The target is a response regulator from an unclassified Butyrivibrio, possibly a single domain of it: MSKKILAVDDSVVETMYLKGFAGKIDDVTFEYAKSHEEAIKLCSQEKFGLILIDECMPDGDAFGLLAAIRELDDLNAKTPAIAMGNPSDFAGEEYLEKTGFANYLEKPVDFYMLKAAISLYSL

The starting binder is a nanobody: QVQLQESGGGLVQAGGSLRLSCAASGRTDSSPAIGWFRQAPGKEREFVATVSGSGVFTVYADFVKGRFTLSRDNAKNMVYLQMNSLKPEDTAVYYCGASTVDIDDDEVYIDEYWGQGTQVTVSS

Co-folded model of the target and the binder:
């Protein structure tokens, strides 16, 4: 059964890398949102196994989007989410506890870090 | 091109400890994440742990979390896997692996690099 991943990132280059990585990972399907508005729409329509959210988007921070997704109906209320960003922008375990993110991926996103995150966190 | 060399494997009694090392060399403009994987006889290679390029983020497979600790020294281009409370089921060849990414003709290419492996044998 294929794991369904939502990636939220407005970077054309990062999305190109994520698409390339997705083609090399068995039993996964990625959907992509270029804005918080698109991500919320998709999360209202589909259940995802994992949500990857870029921290540095003009729409707002990743925690704000996650909170909005959690306020929708039950479809993705418990879907694990991972923040993507610069390691200097994260305050470690305290950030995870305050935000509810399961973990983070440092950018530029690494293939083996992504594979590990999907394997361990995706429903 | 990245070259990886594992060391530190050996024979140890159950409950014992080993420290594996992965030496990375070769020209790179960035430090890739380094992962540890293992393969037991008759089984497929399985993920153990990985550490990000900065060394700040680590991910552990559920079965080894709490017993193994992964660390990174970028000044020496070394990654270490400290394995404690070893069990016979930890017996395997342990590999470190890395990947790099290139774009050519608007296609994304992933090159994977593996060490030769180091044998860990845990006797009961």
């Amino acid at each position: 059964m294929s794991k369904k991943i939502l990636a939220v990132d407005d970077s054309v280059v990062e999305t190109m890398y994520l698409k390339g990585f997705a083609g090399k990972i068995d039993d996964v399907t990625f959907e992509y949102a270029k804005s918080h508005e698109e991500a919320i729409k998709l999360c209202s329509q589909e259940k995802f196994g994992l949500i990857l959210i870029d921290e540095c988007m003009p729409d707002g921070d990743a925690f704000g989007l996650l909170a909005a997704i959690r306020e929708l109906d039950d479809l993705n209320a418990k879907t694990p989410a991972i923040a993507m960003g610069n390691p200097s922008d994260f305050a470690g375990e305290e950030y995870l506890e305050k935000t509810g993110f399961a973990n983070y991926l440092e950018k530029p996103v690494d293939f083996y870090m992504l594979k590990a995150a999907i394997s361990l966190y995706s429903l | 091109q990245v070259q990886l060399q594992e060391s530190g494997g050996g024979l140890v009694q159950a409950g014992g400890s080993l420290r594996l090392s992965c030496a990375a060399s070769g020209r790179t403009d960035s430090s890739p994440a380094i992962g540890w994987f293992r393969q037991a006889p008759g089984k497929e290679r399985e993920f153990v742990a990985t550490v990000s390029g900065s060394g700040v983020f680590t991910v552990y497979a559920d079965f080894v979390k709490g017993r193994f600790t992964l660390s990174r020294d970028n000044a020496k281009n070394m990654v270490y896997l400290q394995m404690n409370s070893l069990k016979p089921e930890d017996t395997a060849v342990y590999y470190c692996g890395a990947s790099t990414v290139d774009i050519d003709d608007d296609e994304v290419y992933i090159d994977e690099y593996w060490g030769q492996g180091t044998q860990v044998t845990v006797s009961s």

The site spans a helical patch from target Met16 to Lys24, a strand from Asn103 to Glu106 with Pro87 nearby, and Asp110 leading into a helix from Phe111 to Tyr121. The binder's CDR3 covers the first patch, CDR2 meets the strand, and all three CDRs join framework residues around Asp110 and the following helix. Numbering is sequential along each chain, with no antibody scheme applied. All structures and binding outcomes here are computer predictions, not measurements.

## Mutant 1: position 108

The first mutation is valine 108 to aspartate, in CDR3, where the valine rests against target Met16 and Gly20. Should the binder carry it, its predicted affinity falls, so the starting design remains the running best.

Asp108 only grazes target Lys24, and binder Ile103 loses Met16. A charged group probably suits this nonpolar surface poorly.

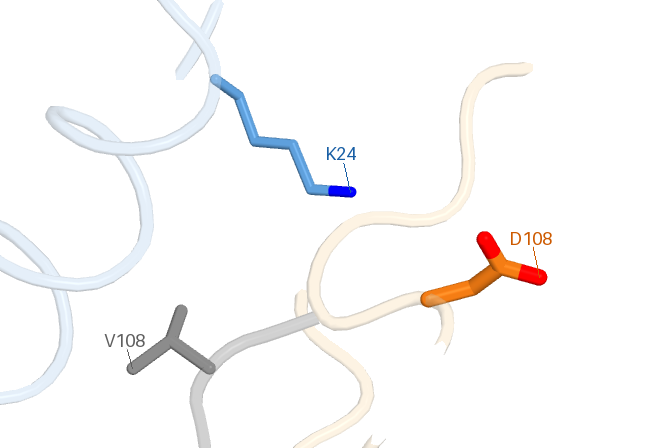
Valine 108 to aspartate near target Lys24, with the old binder laid onto the new pose, the old side chain gray, the new one orange and the target blue. Dashes in these pictures mark polar contacts in a single prediction; the discussion ignores those that don't recur across predictions.

## Mutant 2: positions 33, 51, 103 and 108

This mutant changes alanine 33 to lysine, valine 51 to asparagine, isoleucine 103 to tryptophan and valine 108 to methionine. On the target, Ala33 touches Asp110 and Met113, Val51 brushes Met113, Ile103 meets Met16 and Tyr17, and Val108 meets Met16 and Gly20. Once these mutations are in the sequence, predicted affinity is far lower, and they are dropped.

Trp103 keeps the isoleucine's partners and Met108 lies against target Tyr17, Gly20 and Phe21, but binder Lys33 and Ser52 lose target Met113. The long lysine may fit badly, though any of the four could contribute.

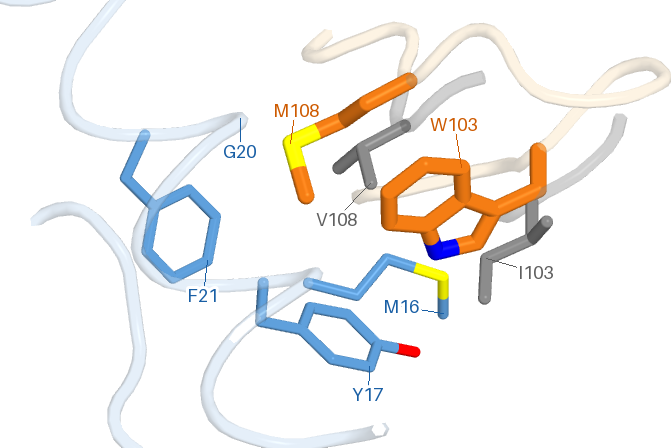
Valine 108 to methionine and isoleucine 103 to tryptophan, with target Met16, Tyr17, Gly20 and Phe21.

## Mutant 3: position 59

Valine 59 to leucine alters a CDR2 residue that touches target Ala116 and Leu120. The mutation is predicted to favor complex formation strongly, and this mutant becomes the running best.

Leu59 keeps both contacts and adds target Met113 and Ala117. Its extra carbon probably lets it fill the space over the helix's small alanines and bury more nonpolar surface.

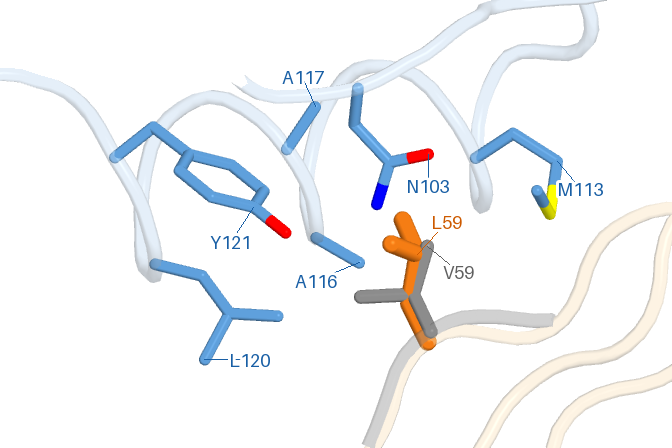
Valine 59 to leucine, with target residues including Met113, Ala116, Ala117 and Leu120.

## Mutant 4: positions 98, 99, 101 and 112

CDR3 takes alanine 98 to tyrosine, serine 99 to glycine, valine 101 to proline and glutamate 112 to tryptophan. Ala98 and Ser99 make light contact around target Tyr112, Val101 sits against target Tyr17 and Phe21, and binder Glu112 hydrogen-bonds to target Tyr112. Should the binder carry all four, its modelled affinity falls far below that of the running best.

Trp112 still touches the tyrosine but makes no hydrogen bond, Tyr98 finds no lasting partner, and Pro101 keeps the valine's contacts. Binder Ala33 also loses target Met113 and its backbone bond to Asp110. These losses may explain the drop, but no single mutation can be blamed.

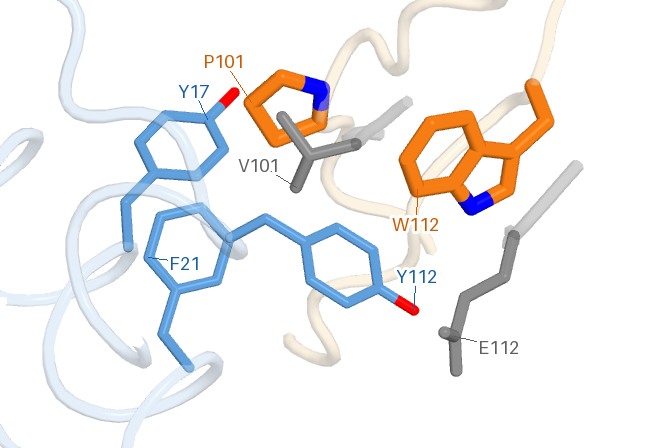
Valine 101 to proline and glutamate 112 to tryptophan, with target Tyr17, Phe21 and Tyr112.

## Mutant 5: position 54

Serine 54 to glutamine replaces a CDR2 residue that touches target Pro87 and hydrogen-bonds to Glu106 through both backbone and side chain. With glutamine in the sequence, computed affinity is much lower, so serine stays.

Gln54 only skims Glu106, and neighboring binder Gly53 loses its own backbone bond to that glutamate. Serine's short hydroxyl seems to meet the carboxylate at a distance the longer amide cannot match.

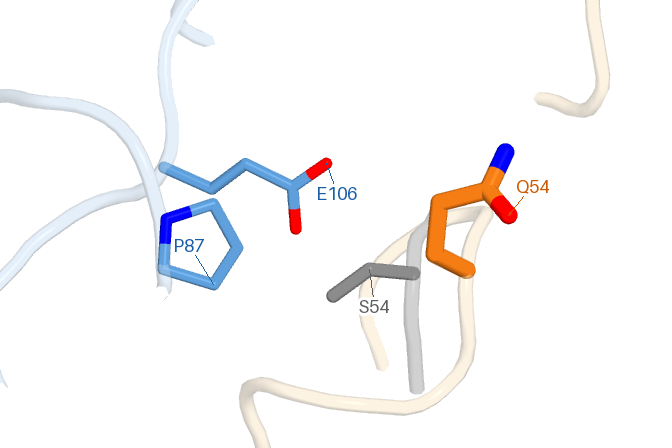
Serine 54 to glutamine, with target Pro87 and Glu106.

## Mutant 6: positions 53, 99, 101 and 106

The mutations are glycine 53 to phenylalanine, serine 99 to leucine, valine 101 to leucine and aspartate 106 to glutamine. Gly53's backbone bonds to target Glu106, and Ser99 brushes target Asp110 through Tyr112. Val101 meets target Tyr17 and Phe21, while binder Asp106 touches target Met16. The combination is predicted to disfavor complex formation heavily and is discarded.

The binder cannot be placed reliably on the target, so there are no trustworthy new contacts to explain why. Crowding at the formerly small positions 53 and 99 is one possibility.

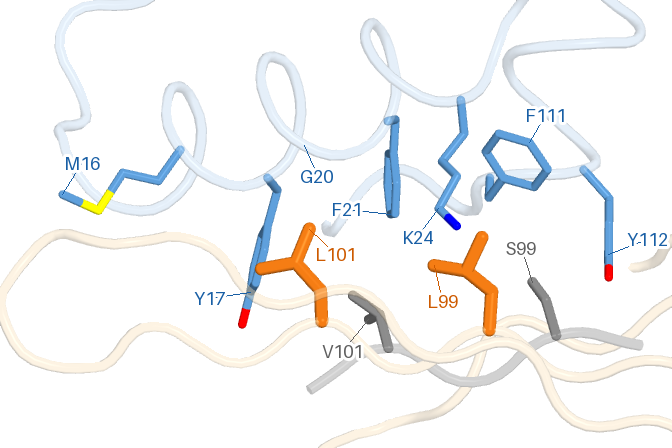
Valine 101 to leucine and serine 99 to leucine, with target residues including Tyr17, Phe21, Phe111 and Tyr112.

## Mutant 7: positions 52, 56, 57 and 99

This mutant combines serine 52 to aspartate, valine 56 to arginine, phenylalanine 57 to asparagine and serine 99 to alanine. On the target, Ser52 bonds to Glu106 and touches Met113, Val56 meets Pro87, Phe57 covers Pro87, Phe90, Tyr104 and Glu106, and Ser99 brushes Asp110 through Tyr112. Should the binder carry this set, its predicted affinity rises, and all four join Leu59 in the running best.

Arg56 forms a salt bridge with target Glu106, Asn57 hydrogen-bonds to target Asn103 and the Tyr104 backbone, and Ala99 settles against target Phe111 and Tyr112. Together these gains may outweigh placing Asp52 near the like-charged Glu106 and losing the backbone bonds from binder Gly53 and Ser54.

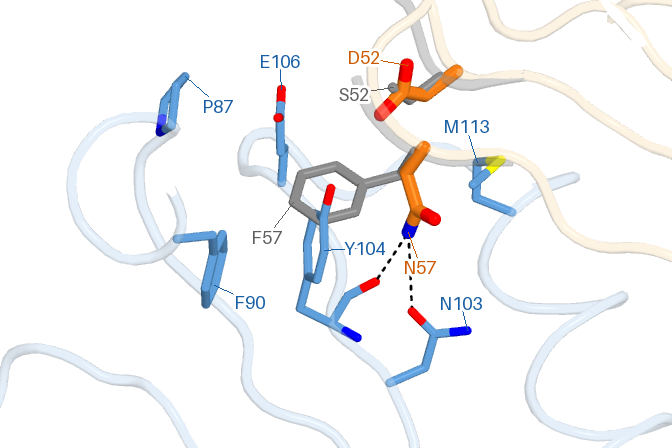
Phenylalanine 57 to asparagine and serine 52 to aspartate, with target residues including Asn103, Tyr104, Glu106 and Met113.

## Mutant 8: position 103

Isoleucine 103 to valine trims a CDR3 side chain lying on target Met16 and Tyr17. Once valine is in place, expected affinity is about the same, and the running best keeps isoleucine.

Val103 reaches both residues, suggesting that the extra carbon adds little.

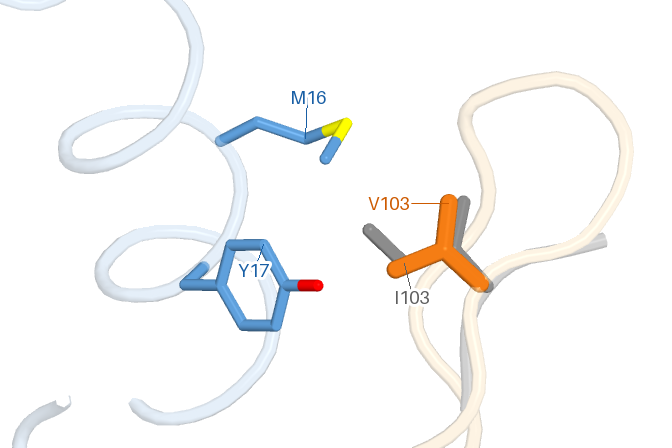
Isoleucine 103 to valine, with target Met16 and Tyr17.

## Mutant 9: position 101

Valine 101 to threonine puts a hydroxyl where the binder meets target Tyr17 and Phe21. It is predicted to leave complex formation essentially unaffected and is not adopted here.

Thr101 touches the same rings. Threonine and valine have similar branched shapes, which may matter more here than polarity.

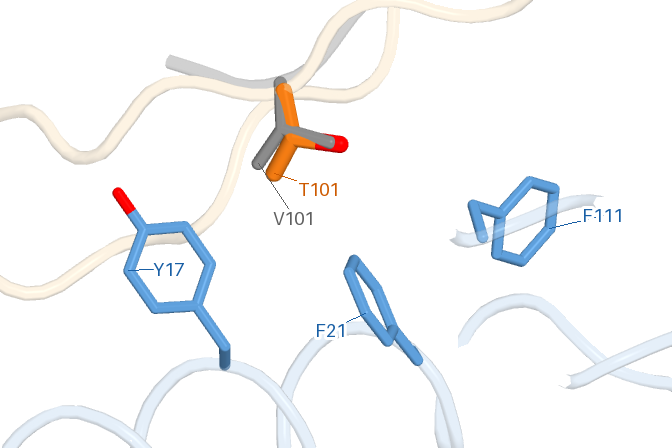
Valine 101 to threonine, with target Tyr17, Phe21 and Phe111.

## Mutant 10: positions 52, 58, 101 and 103

Aspartate 52 to glutamate and threonine 58 to alanine arrive with valine 101 to threonine and isoleucine 103 to valine. Asp52 touches target Met113 and sits near Glu106, Thr58 has no consistent target contact, and the CDR3 pair covers target Met16, Tyr17 and Phe21. Should the binder carry all four, its computed affinity rises, making this the running best.

Glu52 now lies against target Glu106 and hydrogen-bonds to its backbone, although the like charges remain close. Ala58 stays clear of the target, the CDR3 pair keeps its partners, and binder Asn57 loses Met113. Since each CDR3 mutation is neutral alone, glutamate's longer reach is a plausible cause, but it is not tested in isolation.

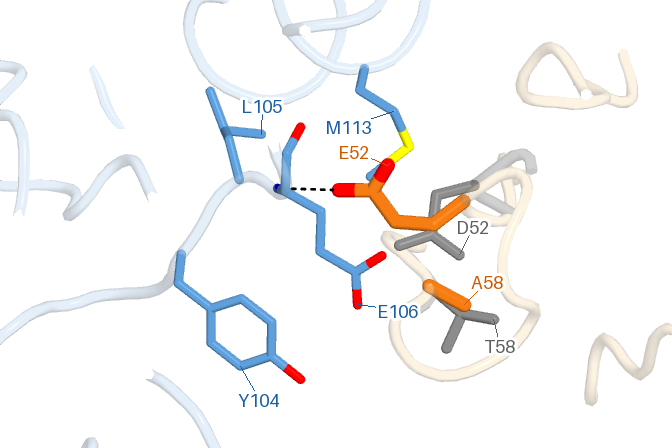
Aspartate 52 to glutamate and threonine 58 to alanine, with target Tyr104, Leu105, Glu106 and Met113.

## Mutant 11: positions 51, 56, 101 and 108

Next come valine 51 to leucine, arginine 56 to isoleucine, threonine 101 to isoleucine and valine 108 to isoleucine. On the target, Val51 brushes Met113, Arg56 touches Pro87 and pairs with Glu106, Thr101 meets Tyr17 and Phe21, and Val108 covers Met16, Tyr17 and Gly20. With these in the sequence, predicted affinity is roughly unchanged, and the running best stands.

Leu51 and Ile108 keep the old contacts, but Ile56 gives up the salt bridge, and Ile101 and Val103 lose target Tyr17. The contacts do not explain the even result: the bridge may be dispensable, or other changes may compensate.

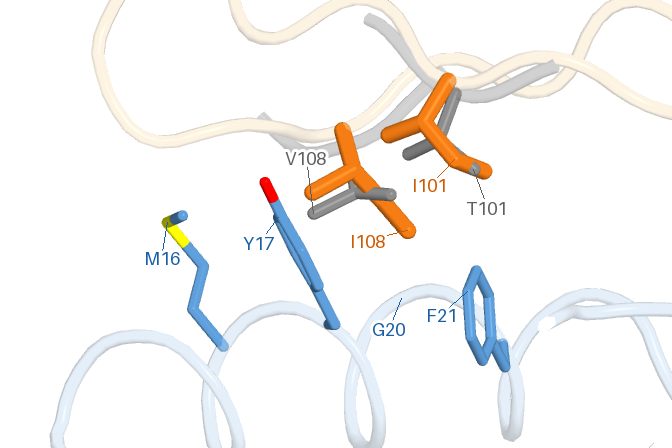
Valine 108 to isoleucine and threonine 101 to isoleucine, with target Met16, Tyr17, Gly20 and Phe21.

## Mutant 12: position 33

Alanine 33 to asparagine changes a CDR1 residue that touches target Asp110 and Met113 and bonds to Asp110 through its backbone. The mutation is predicted to disfavor complex formation, so alanine stays.

Asn33 still touches Asp110 but loses the hydrogen bond and Met113. Lysine here also loses Met113, suggesting that this spot suits a small side chain.

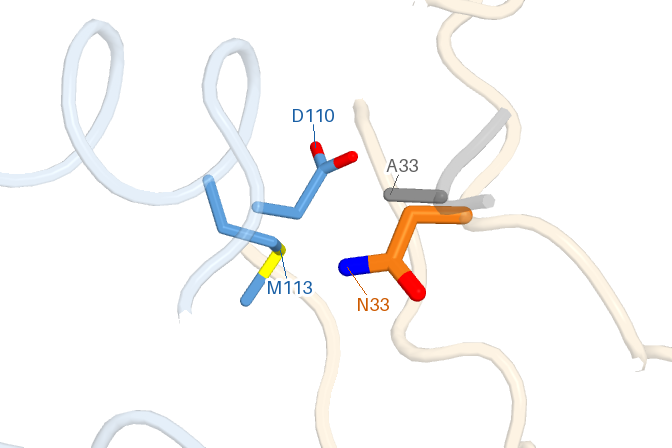
Alanine 33 to asparagine, with target Asp110 and Met113.

## Mutant 13: position 35

Glycine 35 to alanine adds a methyl group where CDR1 lightly meets target Tyr112. Should the binder carry it, its modelled affinity holds about steady, and the running best keeps glycine.

Ala35 makes fuller contact with the tyrosine, while binder Phe37 loses it. One contact apparently replaces another.

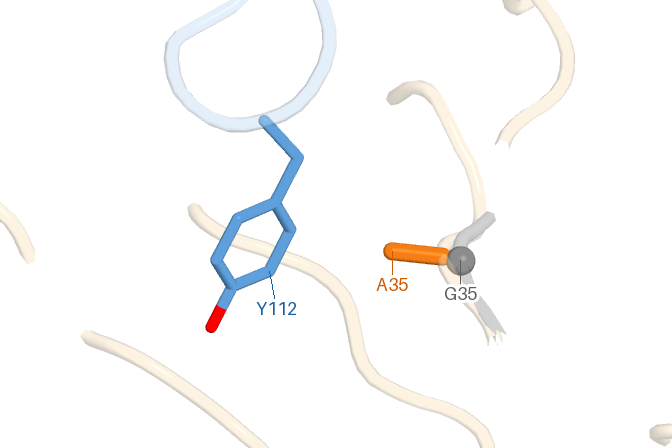
Glycine 35 to alanine, with target Tyr112.

## Mutant 14: positions 50, 59, 106 and 110

This set is threonine 50 to lysine, leucine 59 to asparagine, aspartate 106 to phenylalanine and isoleucine 110 to leucine. Thr50 touches target Met113, and Leu59 covers target Met113, Ala116 and Ala117. Binder Asp106 grazes target Met16, and Ile110 sits among target Phe21, Lys24 and Phe111. Once all four are in, expected affinity is far lower, and none is kept.

No dependable bound arrangement emerges, so the cause is uncertain. Putting lysine and asparagine against the nonpolar helix face is a reasonable suspect.

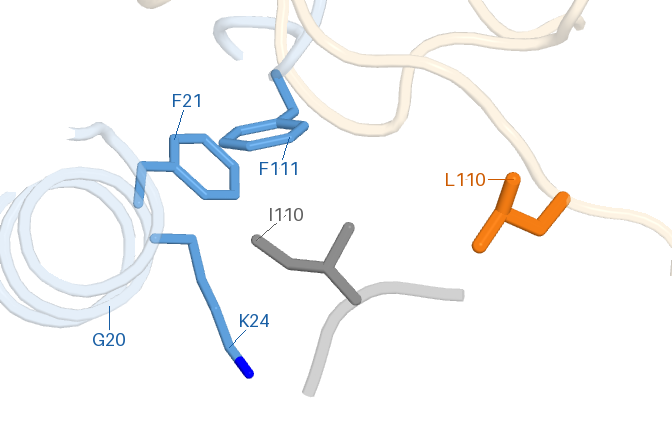
Isoleucine 110 to leucine, with the mutant laid onto the earlier design's pose beside target Gly20, Phe21, Lys24 and Phe111.

## Mutant 15: positions 32, 52, 97 and 110

Here the mutations are proline 32 to asparagine, glutamate 52 to isoleucine, glycine 97 to aspartate and isoleucine 110 to lysine. On the target, Pro32 skims Asp110, Glu52 bonds to the Glu106 backbone and touches Met113, Gly97 skims Tyr112, and Ile110 contacts Phe21, Lys24 and Phe111. The set is predicted to disfavor complex formation strongly, leaving the running best in place.

Ile52 loses Glu106, and Lys110 retains only Phe111, perhaps repelled by target Lys24. Binder Asp97 gains a hydrogen bond to target Tyr112, and Arg56 and Asn57 make new ones to the strand, but these apparently cannot offset the combined losses.

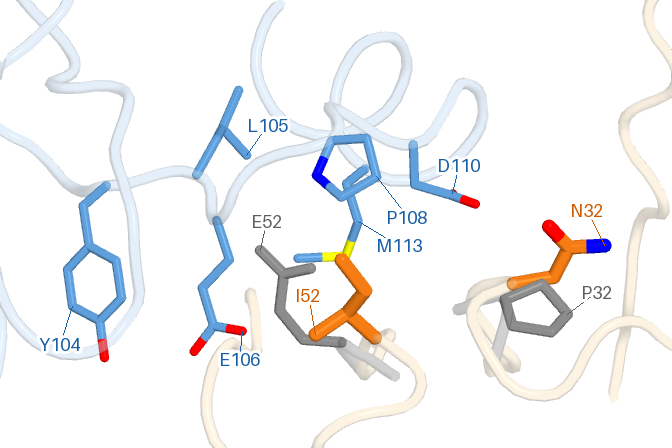
Glutamate 52 to isoleucine and proline 32 to asparagine, with target residues including Glu106, Asp110 and Met113.

## What this target wants

The best design overall is mutant 10, predicted to bind far better than the start: QVQLQESGGGLVQAGGSLRLSCAASGRTDSSPAIGWFRQAPGKEREFVATVEGSGRNALYADFVKGRFTLSRDNAKNMVYLQMNSLKPEDTAVYYCGAATTDVDDDEVYIDEYWGQGTQVTVSS

Its new residues are Glu52, Arg56, Asn57, Ala58, Leu59, Ala99, Thr101 and Val103, and its interface is modelled with confidence.

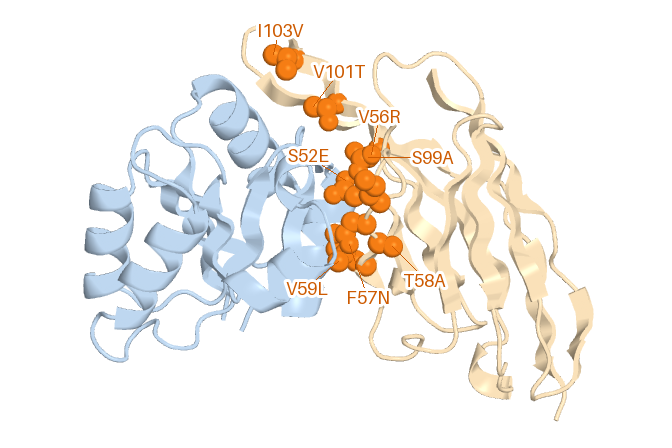
The whole final complex, with the target pale blue, the binder pale orange and side chains that differ from the start as orange spheres.

The predictions favor nonpolar cover over target Met113, Ala116 and Ala117, where binder Leu59 gives the only gain traced to a single mutation. Binder Thr50 and Phe47 share that helix, while Phe37, Ala99, Trp114 and the hydrogen-bonding Glu112 surround target Tyr112.

Along the target's strand, they favor polar side chains of suitable length: short Ser54 and longer Glu52 at target Glu106, and Asn57 at Asn103 and Tyr104. Support for Glu52 and Asn57 comes only from combined mutations, and Arg56's salt bridge may be optional.

Over target Met16 to Lys24, they favor uncharged, branched side chains at binder positions 101, 103, 108 and 110, accepting valine or threonine at 101 and valine or isoleucine at 103. The clearest things to avoid are aspartate at 108, glutamine at 54 and asparagine at 33. More tentatively, the predictions also argue against lysine at 33, 50 or 110 and a polar residue at 59.